# A minibinder against ribosomal protein S18-alanine N-acetyltransferase

The surface covered by this binder joined exposed strands, a neighbouring helix and several loops rich in aromatic residues. It belonged to the ribosomal protein S18-alanine N-acetyltransferase of Negativibacillus. All structures and binding effects described here were computed, not measured.

Target sequence: MEEQGQSITVVPMQPCHIEELERLEKECFSTPWSFDALVSELSNPLAVFRVAEIGGRVAGYVGMQHIVDEGYICNIAVFPQFRRLGVATRLMETLDEYAKENDMASISLEVRESNVSAQQFYDKFDFEVVGHRKNFYSNPTEDALIMTKTYGGIFS

Starting binder, 68 residues: NKIERILEEYAELRRRVRMTDDEEEIMEYILDFLEYAKEVNDDDDEEIIKLIAQLLKSLFQYLFHPHP

Here is the predicted structure of the unmutated complex.
């Protein structure tokens, strides 16, 4: 009955989200964050964690550390049943708005070299490859690309 | 203020750690940060100690459980 037509609401991560986020982590990642790691971010003053809800359910989330004028995305995930609904786009737009409101200089992330679809998604948000890390990921072992979006500057 | 100084040094730590795959260098950078943070927090302010612990926790999460 309730389907893709429902609106996506993005809110700050709250204690009530943690159980669903732990399930999301286990479903999406070979090395998921633990319940305790997610809980610790609730009290982290540098944490910028946002949860996308559809119909009162967690659809996905993003987590970023805001350090001085730089952002480091550490988590982004969407439940498979909520993919292709624009959830990841809304989450990234929320971080983009946060970065502009807070006069941030950049946001960076790492992505598996083999994850071409994620790289293309980040490219659409003006992230550019700026580096490469050998064997950064495990299960399986894989290199990472470092991608950065720069804010506020005039390219010259 | 002490918090700003520690956060600026932590930002530098994150940049240095990103530039190397060498675990020994990473450990040296972490120890340098901790030495600096201890010097800044010379009166052992407990809120600053909690901040440092959270910063290290986030760094280790990044190093050992990274996500795209």
């Amino acid at each position: 009955m309730e389907e893709q037509g429902q609106s996506i609401t993005v809110v700050p991560m709250q204690p009530c989200h943690i159980e669903e986020l732990e399930r999301l982590e286990k479903e999406c990642f070979s090395t998921p964050w633990s319940f305790d790691a997610l809980v610790s971010e609730l009290s982290n003053p540098l944490a910028v964690f946002r949860v996308a809800e559809i119909g009162g359910r967690v659809a996905g989330y993003v987590g970023m550390q805001h350090i001085v004028d730089e952002g480091y995305i550490c988590n982004i995930a969407v439940f498979p049943q909520f993919r292709r609904l624009g959830v990841a786009t809304r989450l990234m737009e929320t971080l983009d708005e946060y970065a502009k409101e807070n006069d941030m200089a950049s946001i960076s992330l790492e992505v598996r070299e083999s994850n071409v679809s994620a790289q293309q998604f980040y490219d659409k948000f003006d992230f550019e490859v700026v580096g490469h890390r050998k064997n950064f990921y495990s299960n399986p072992t894989e290199d990472a690309l470092i991608m950065t979006k720069t804010y506020g500057g005039i390219f010259s | 203020n002490k918090i700003e100084r520690i956060l600026e040094e932590y930002a530098e730590l994150r940049r240095r750690v990103r530039m190397t795959d060498d675990e020994e260098e990473i450990m040296e950078y972490i120890l340098d940060f901790l030495e600096y943070a201890k010097e800044v927090n010379d009166d052992d302010d407990e809120e600053i100690i909690k901040l440092i612990a959270q910063l290290l926790k986030s760094l280790f999460q990044y190093l050992f459980h990274p996500h795209p």

The binder's first helix lay across the target's strands at Ile67, Glu70, Tyr72 and Arg133. Its third helix ran past target Trp33, Ser40, Asn44 and Leu46, and its C-terminal tail reached in among target Phe29, Phe136 and Tyr137. Each variant was made from, and compared with, the best design so far, called the template.

## The two contact helices

The first variant was Q54H/Q61R, in the third helix, where Gln54 had rested on target Asn44 and Gln61 on target Trp33. When assessed, it was predicted to perform like the template, which stayed in place. Both contacts survived, and Arg61 also reached target Ala37, hydrogen-bonded to Ser40 and paired with Glu41. Elsewhere, binder Asp21 lost its salt bridge to target Arg133, and binder His65 its backbone hydrogen bond to target Trp33, so gains and losses may have cancelled.

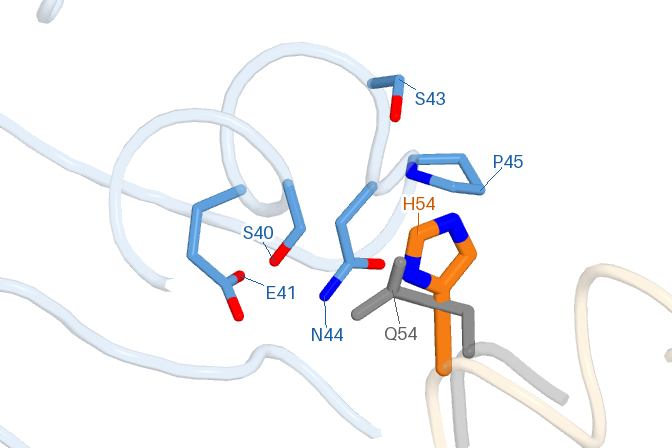
Q54H beside target Ser43, Asn44 and Pro45, with the old side chain gray, the new one orange and the target's residues blue. The close-ups each come from a single predicted structure, whose polar contacts are dashed; the text follows the consensus of the predictions, so the two can differ.

R16K/Q54H combined the same edit beside target Asn44 with one at binder Arg16, which had no steady partner on the target. The modelled grip was far looser than before, and the binder could not be placed reliably. Since His54 had just been tolerated, suspicion fell on Lys16 or the combination, but the contacts offered no explanation.

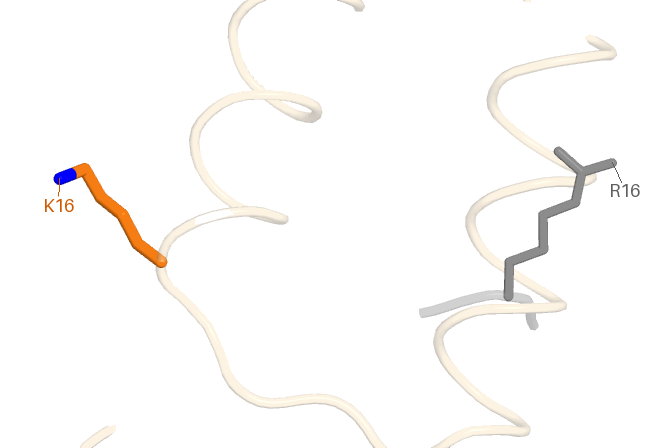
R16K laid onto the template's pose, with no target residue near enough to draw.

E8Q/R15S removed two charges from the first helix: Glu8 had only grazed target Val68, while Arg15 had formed a salt bridge with target Glu70. Carrying these edits, the binder was predicted to interact much more weakly than the template, with no dependable binding mode. Loss of the salt bridge was the likeliest cause, although neither edit was tried alone.

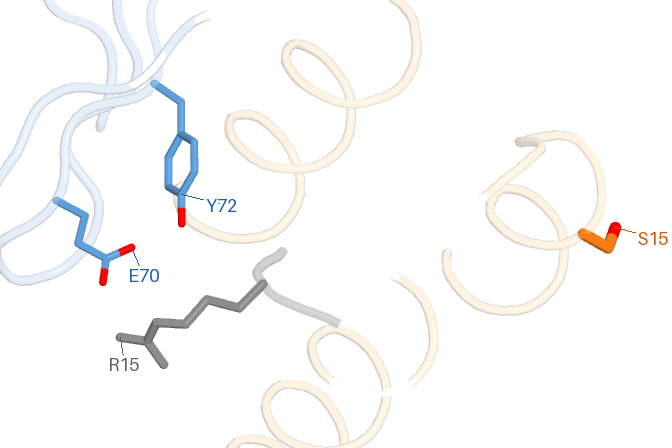
R15S superimposed on the template's pose, beside target Glu70 and Tyr72.

## The C-terminal tail

P68W replaced the binder's last residue, a proline lying against target Phe29. Where this edit was made, the computed affinity slipped. The tryptophan nevertheless packed against target Cys74, Asn75, Ile76, Val111 and Tyr122, with hydrogen bonds to Tyr122 and to the backbones of Ile76 and Arg112. Perhaps proline's restraint on the tail was worth more than all of these, or the indole was accommodated only with strain.

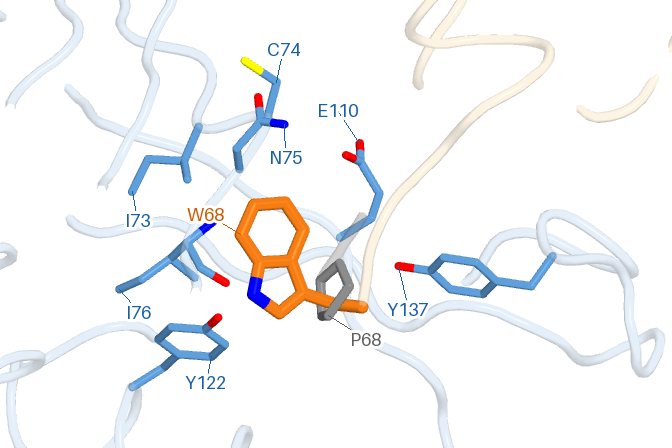
P68W among target Cys74, Asn75, Ile76 and Tyr122.

H65N changed a tail residue whose backbone had hydrogen-bonded to target Trp33. With this edit, predicted binding weakened sharply, and no convincing complex emerged. Asparagine has the same backbone, so that bond alone could not explain the result. The histidine ring may have helped to seat the tail.

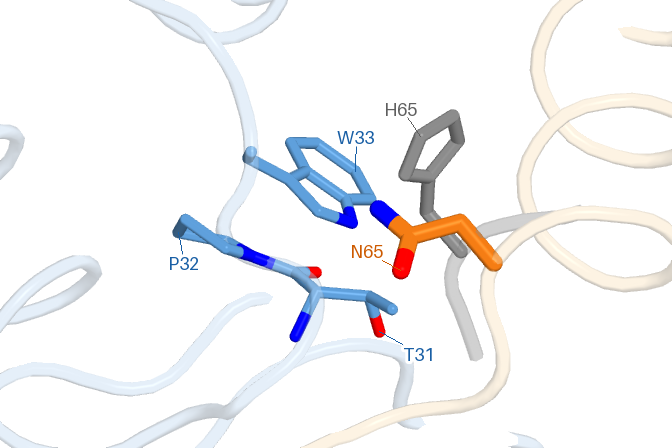
H65N laid onto the template's pose, near target Thr31, Pro32 and Trp33.

## The helix flanks and the aromatic loops

Q61R next came alone, replacing the glutamine that lay on target Trp33. The binder was expected to engage the target about as readily as before, and the edit was not kept. Arg61 held on to Trp33, added target Ala37 and again bridged to Glu41. An exposed ion pair often barely repays the cost of shedding water and ordering a long side chain, which may have been the case here.

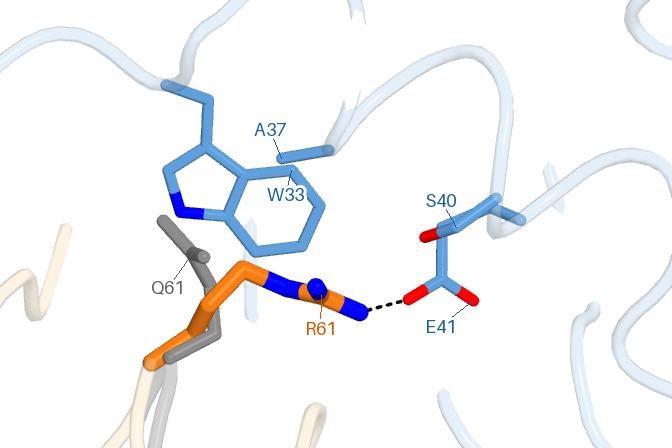
Q61R with target Trp33, Ala37, Ser40 and Glu41.

Y10H put a smaller ring in the first helix, where tyrosine had leaned on target Ile67. In the calculation this variant performed like the template and did not replace it. His10 only brushed Ile67, while binder Glu8 settled against target Val68. Either the tyrosine's contact contributed little or the new packing made up for it.

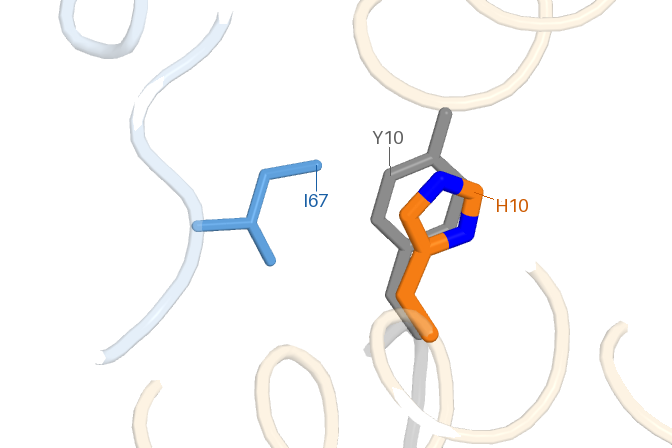
Y10H next to target Ile67.

K57T/P66F altered binder Lys57, which had touched target Ser40, and binder Pro66, which had sat against target Phe136 and Tyr137. The variant's predicted grip was looser than before. Thr57 scarcely reached Ser40, Phe66 kept both aromatic partners, and binder Arg15 gained packing on target Glu70. A more flexible tail could account for this, as at position 68, but so could the shorter side chain at 57.

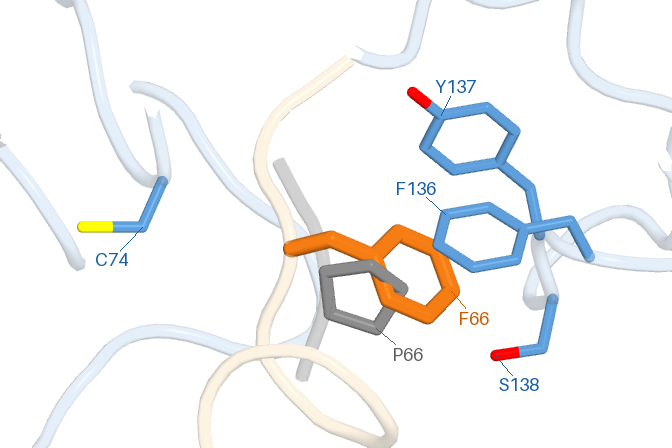
P66F beside target Cys74, Phe136 and Tyr137.

H67M replaced a histidine that had hydrogen-bonded to target Glu25 and nestled against Phe29, Trp33 and Asn75. Carrying methionine, the binder formed a far weaker modelled interaction and had no well-defined position. Methionine offers neither a flat ring nor a side-chain hydrogen-bond donor, and this partly polar site probably needed at least one of them.

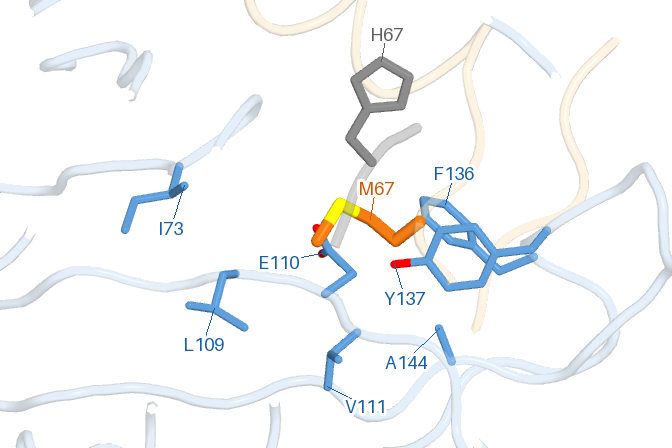
H67M overlaid on the template's pose, with target Glu110, Val111, Phe136 and Tyr137.

## The strand surface and its surroundings

R14H/R18K changed two arginines of the first helix. Arg14 had lain on target Tyr72, while Arg18 had hydrogen-bonded to target Ser108 and packed against Ile146. Where both edits were made, predicted affinity fell. His14 contacted target Ile67 and Tyr72, and Lys18 shifted to target Tyr72 and Arg133. Binder Asp21 lost its salt bridge and binder His67 left target Trp33, although binder Pro68 gained a backbone hydrogen bond with target Arg112. A lysine charge beside Arg133 may have been unfavorable, but the two edits could not be separated.

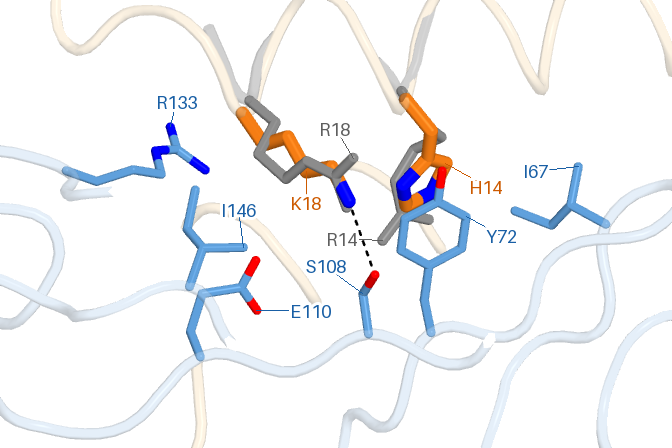
R14H and R18K with target Ile67, Tyr72, Ser108, Arg133 and Ile146.

R14T/D21W again replaced the arginine on target Tyr72, along with the loop aspartate that had paired with target Arg133, packed on Lys134 and bonded to its backbone. With these edits, computed binding held steady, and the template was retained. Both new residues made only glancing contact, while binder Arg18 came off target Ile146 and binder His67 off target Trp33. So much was lost without a clear penalty that these contacts seemed to add little net stability.

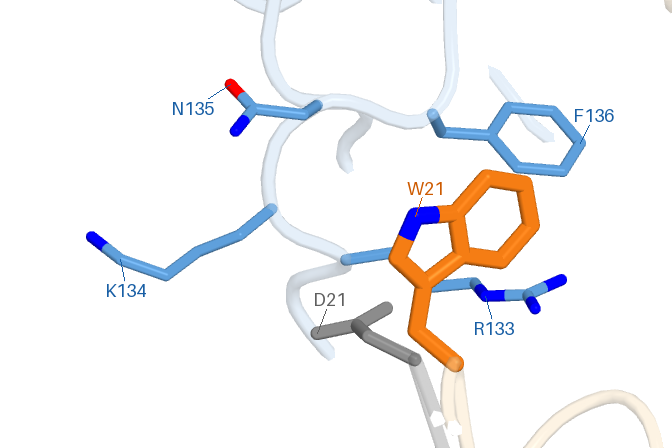
D21W near target Arg133, Lys134 and Phe136.

L7G/Y62W removed a leucine that had packed against target Leu46 and enlarged a tyrosine that had hydrogen-bonded to target Glu110 and Arg133 while touching Phe136. The binder was now predicted to bind less readily. Gly7 merely skimmed target Ile67 and Val68. Trp62 kept Glu110 and Phe136 but lost Arg133, and binder Asp21's salt bridge went too. Lost hydrophobic packing, glycine's poor helix propensity and the missing hydroxyl were all plausible contributors.

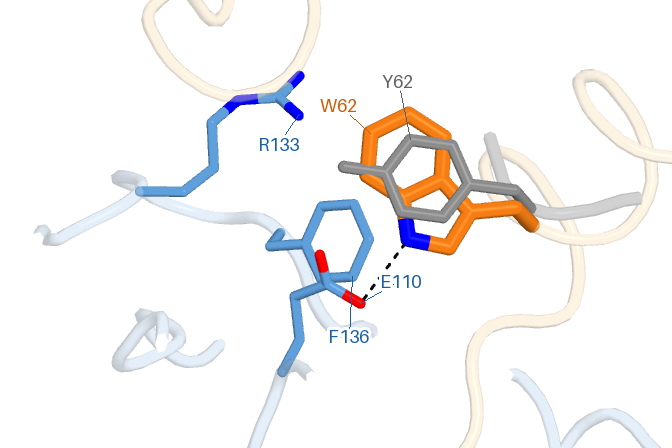
Y62W with target Glu110, Arg133 and Phe136.

Y10L/Q61M placed nonpolar side chains where tyrosine had met target Ile67 and glutamine had met target Trp33. On assessment, it was predicted to fall far short of the template, and its placement was uncertain. Each position had accepted a polar replacement, so the loss of polar groups, or of the ring at 10, may have mattered. There were no reliable contacts to check this against.

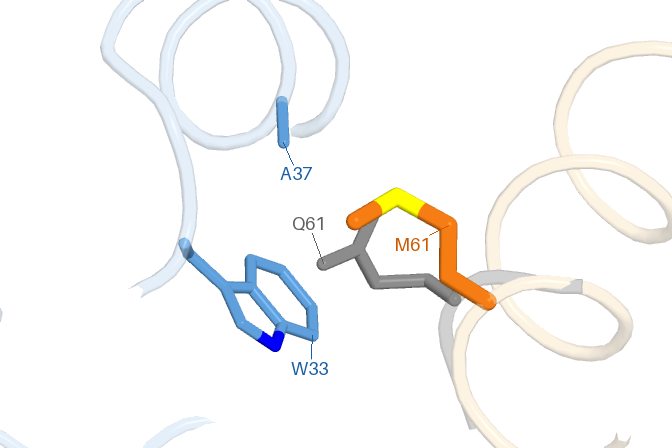
Q61M laid onto the template's pose, beside target Trp33 and Ala37.

D21F changed only the aspartate that had engaged target Arg133 and Lys134. The modelled grip was no tighter or looser than before, and the edit was set aside. Phe21 made just a faint contact with Lys134. As with tryptophan here, giving up the salt bridge and hydrogen bond cost little, perhaps because water could replace them.

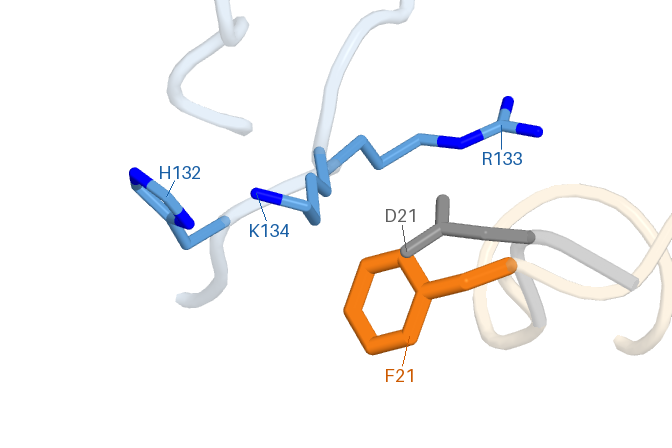
D21F near target His132, Arg133 and Lys134.

R18M replaced the arginine that had bonded to target Ser108 and rested on Ile146. Carrying this edit, the binder formed a far stronger predicted interaction and became the new template. Met18 packed against target Tyr72 and Ile146, and its backbone hydrogen-bonded to Arg133. Binder Arg15 and Asp21 also gained packing on target Glu70 and Arg133, respectively. The site apparently preferred a flexible, uncharged side chain, which could cover nonpolar surface without bringing another positive charge near Arg133. The earlier lysine would have kept that liability.

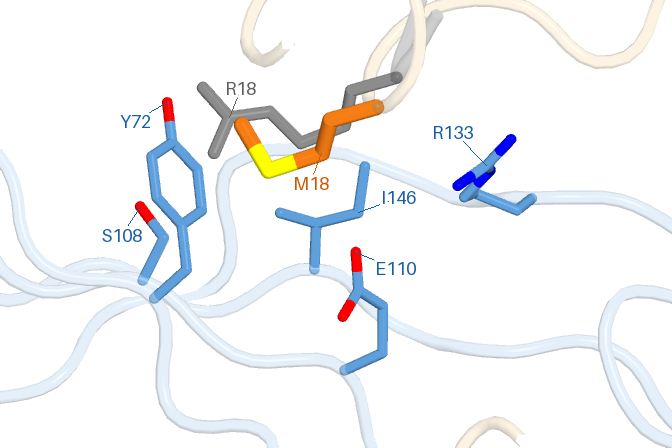
R18M among target Tyr72, Ser108, Arg133 and Ile146.

## The edges of the interface

On the Met18 template, L7I/Q54H altered the leucine on target Leu46 and the glutamine on target Asn44. Where these edits were made, expected affinity slipped. Ile7 was left in marginal contact with target Leu46, Ile67 and Val68, whereas His54 packed along target Ser43, Asn44 and Pro45 and hydrogen-bonded to Ser43. Binder Tyr10 also reached Leu46, and binder Ser58 bonded to target Glu41. Poorer packing by the β-branched isoleucine may have outweighed these gains, though a cost from His54 could not be excluded.

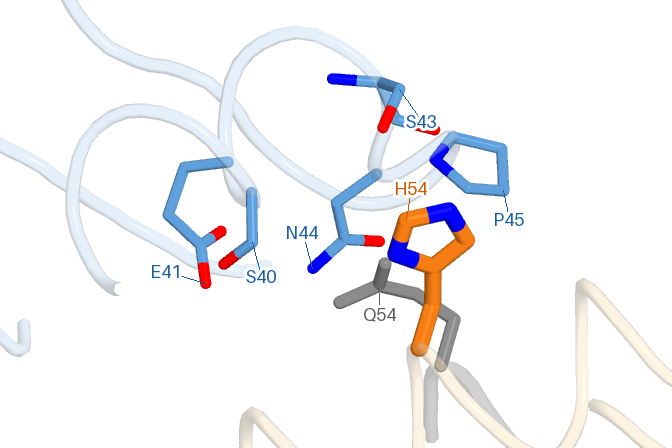
Q54H alongside target Ser43, Asn44 and Pro45.

T20S/F64N changed a loop threonine whose backbone had bonded to target Arg133 and a third-helix phenylalanine with no lasting target contact. With this pair, predicted binding improved, and both edits joined R18M in the template. Ser20 hardly touched Arg133, and Asn64 found no steady partner. Elsewhere, binder Tyr10, Leu51 and Ser58 gained contacts with target Leu46, Pro45 and Glu41, respectively, while binder Asp21 lost its salt bridge and binder His67 its packing on target Trp33. The edited residues' own contacts did not explain the gain; the binder may have settled a little differently.

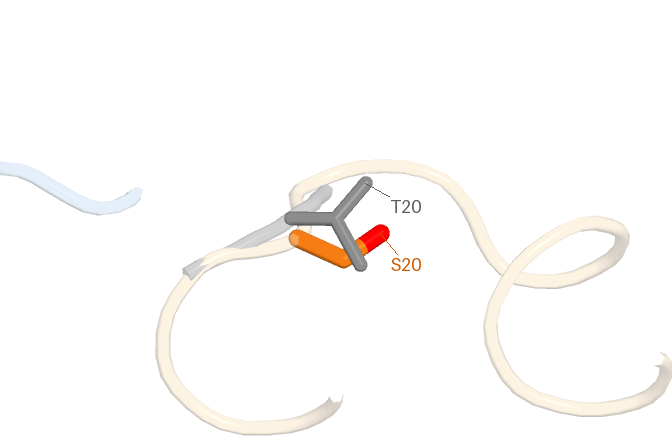
T20S, with no target residue close enough to be shown.

L7A/Q61N shortened the leucine on target Leu46 and the glutamine that now lay on target Trp33 and Ala37. The binder was computed to bind less readily than the template. Ala7 lost Leu46 and only grazed target Ile67 and Val68, while Asn61 kept both partners. Binder Gln54 picked up target Ser40, and binder His65 packed on target Pro32 and bonded to its backbone. The missing leucine seemed the likelier cause, since every variant lacking it had fared worse, though always alongside a second edit.

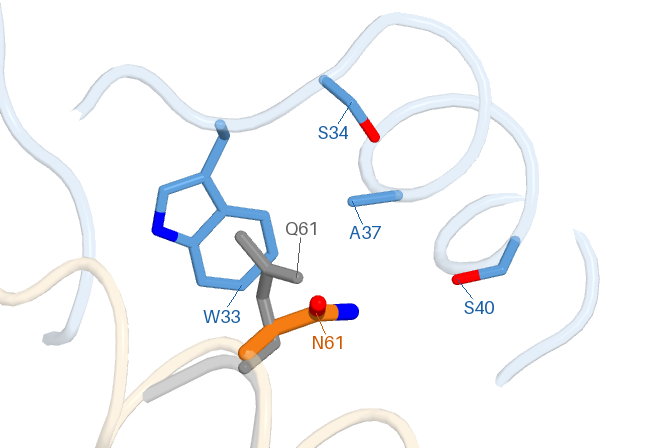
Q61N with target Trp33, Ser34, Ala37 and Ser40.

## The whole interface

The best design overall carried R18M/T20S/F64N. It was predicted to bind far better than the starting design, and its interface was modelled with confidence.

Final binder sequence: NKIERILEEYAELRRRVMMSDDEEEIMEYILDFLEYAKEVNDDDDEEIIKLIAQLLKSLFQYLNHPHP

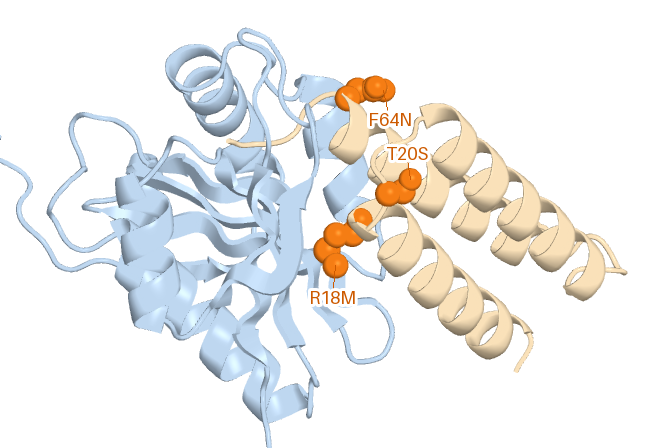
The final complex, with the target pale blue, the binder pale orange and the side chains changed by R18M/T20S/F64N as orange spheres.

The predictions most clearly favored methionine over a positively charged side chain at binder position 18, against target Tyr72 and Ile146. In the binder's tail they favored His65 beside target Thr31 and Trp33, His67 bonding to target Glu25, and a compact proline at 68 on target Phe29. Paired edits gave less certain support to binder Leu7 on target Leu46, binder Arg15 opposite target Glu70, binder Tyr62 linking target Glu110 and Arg133, and binder Pro66 against target Phe136 and Tyr137. Binder Ser20 and Asn64 were favored together, with their separate contributions unknown.

There was more latitude at binder positions 14 and 21, and histidine at 10 or arginine at 61 was tolerated without benefit. The predictions argued against exchanging the tail's prolines for large aromatics, removing its histidine rings, or making positions 10 and 61 both nonpolar. They also gave no reason to add contacts for their own sake: what this surface rewarded most was a side chain whose chemistry appeared to suit the patch it covered.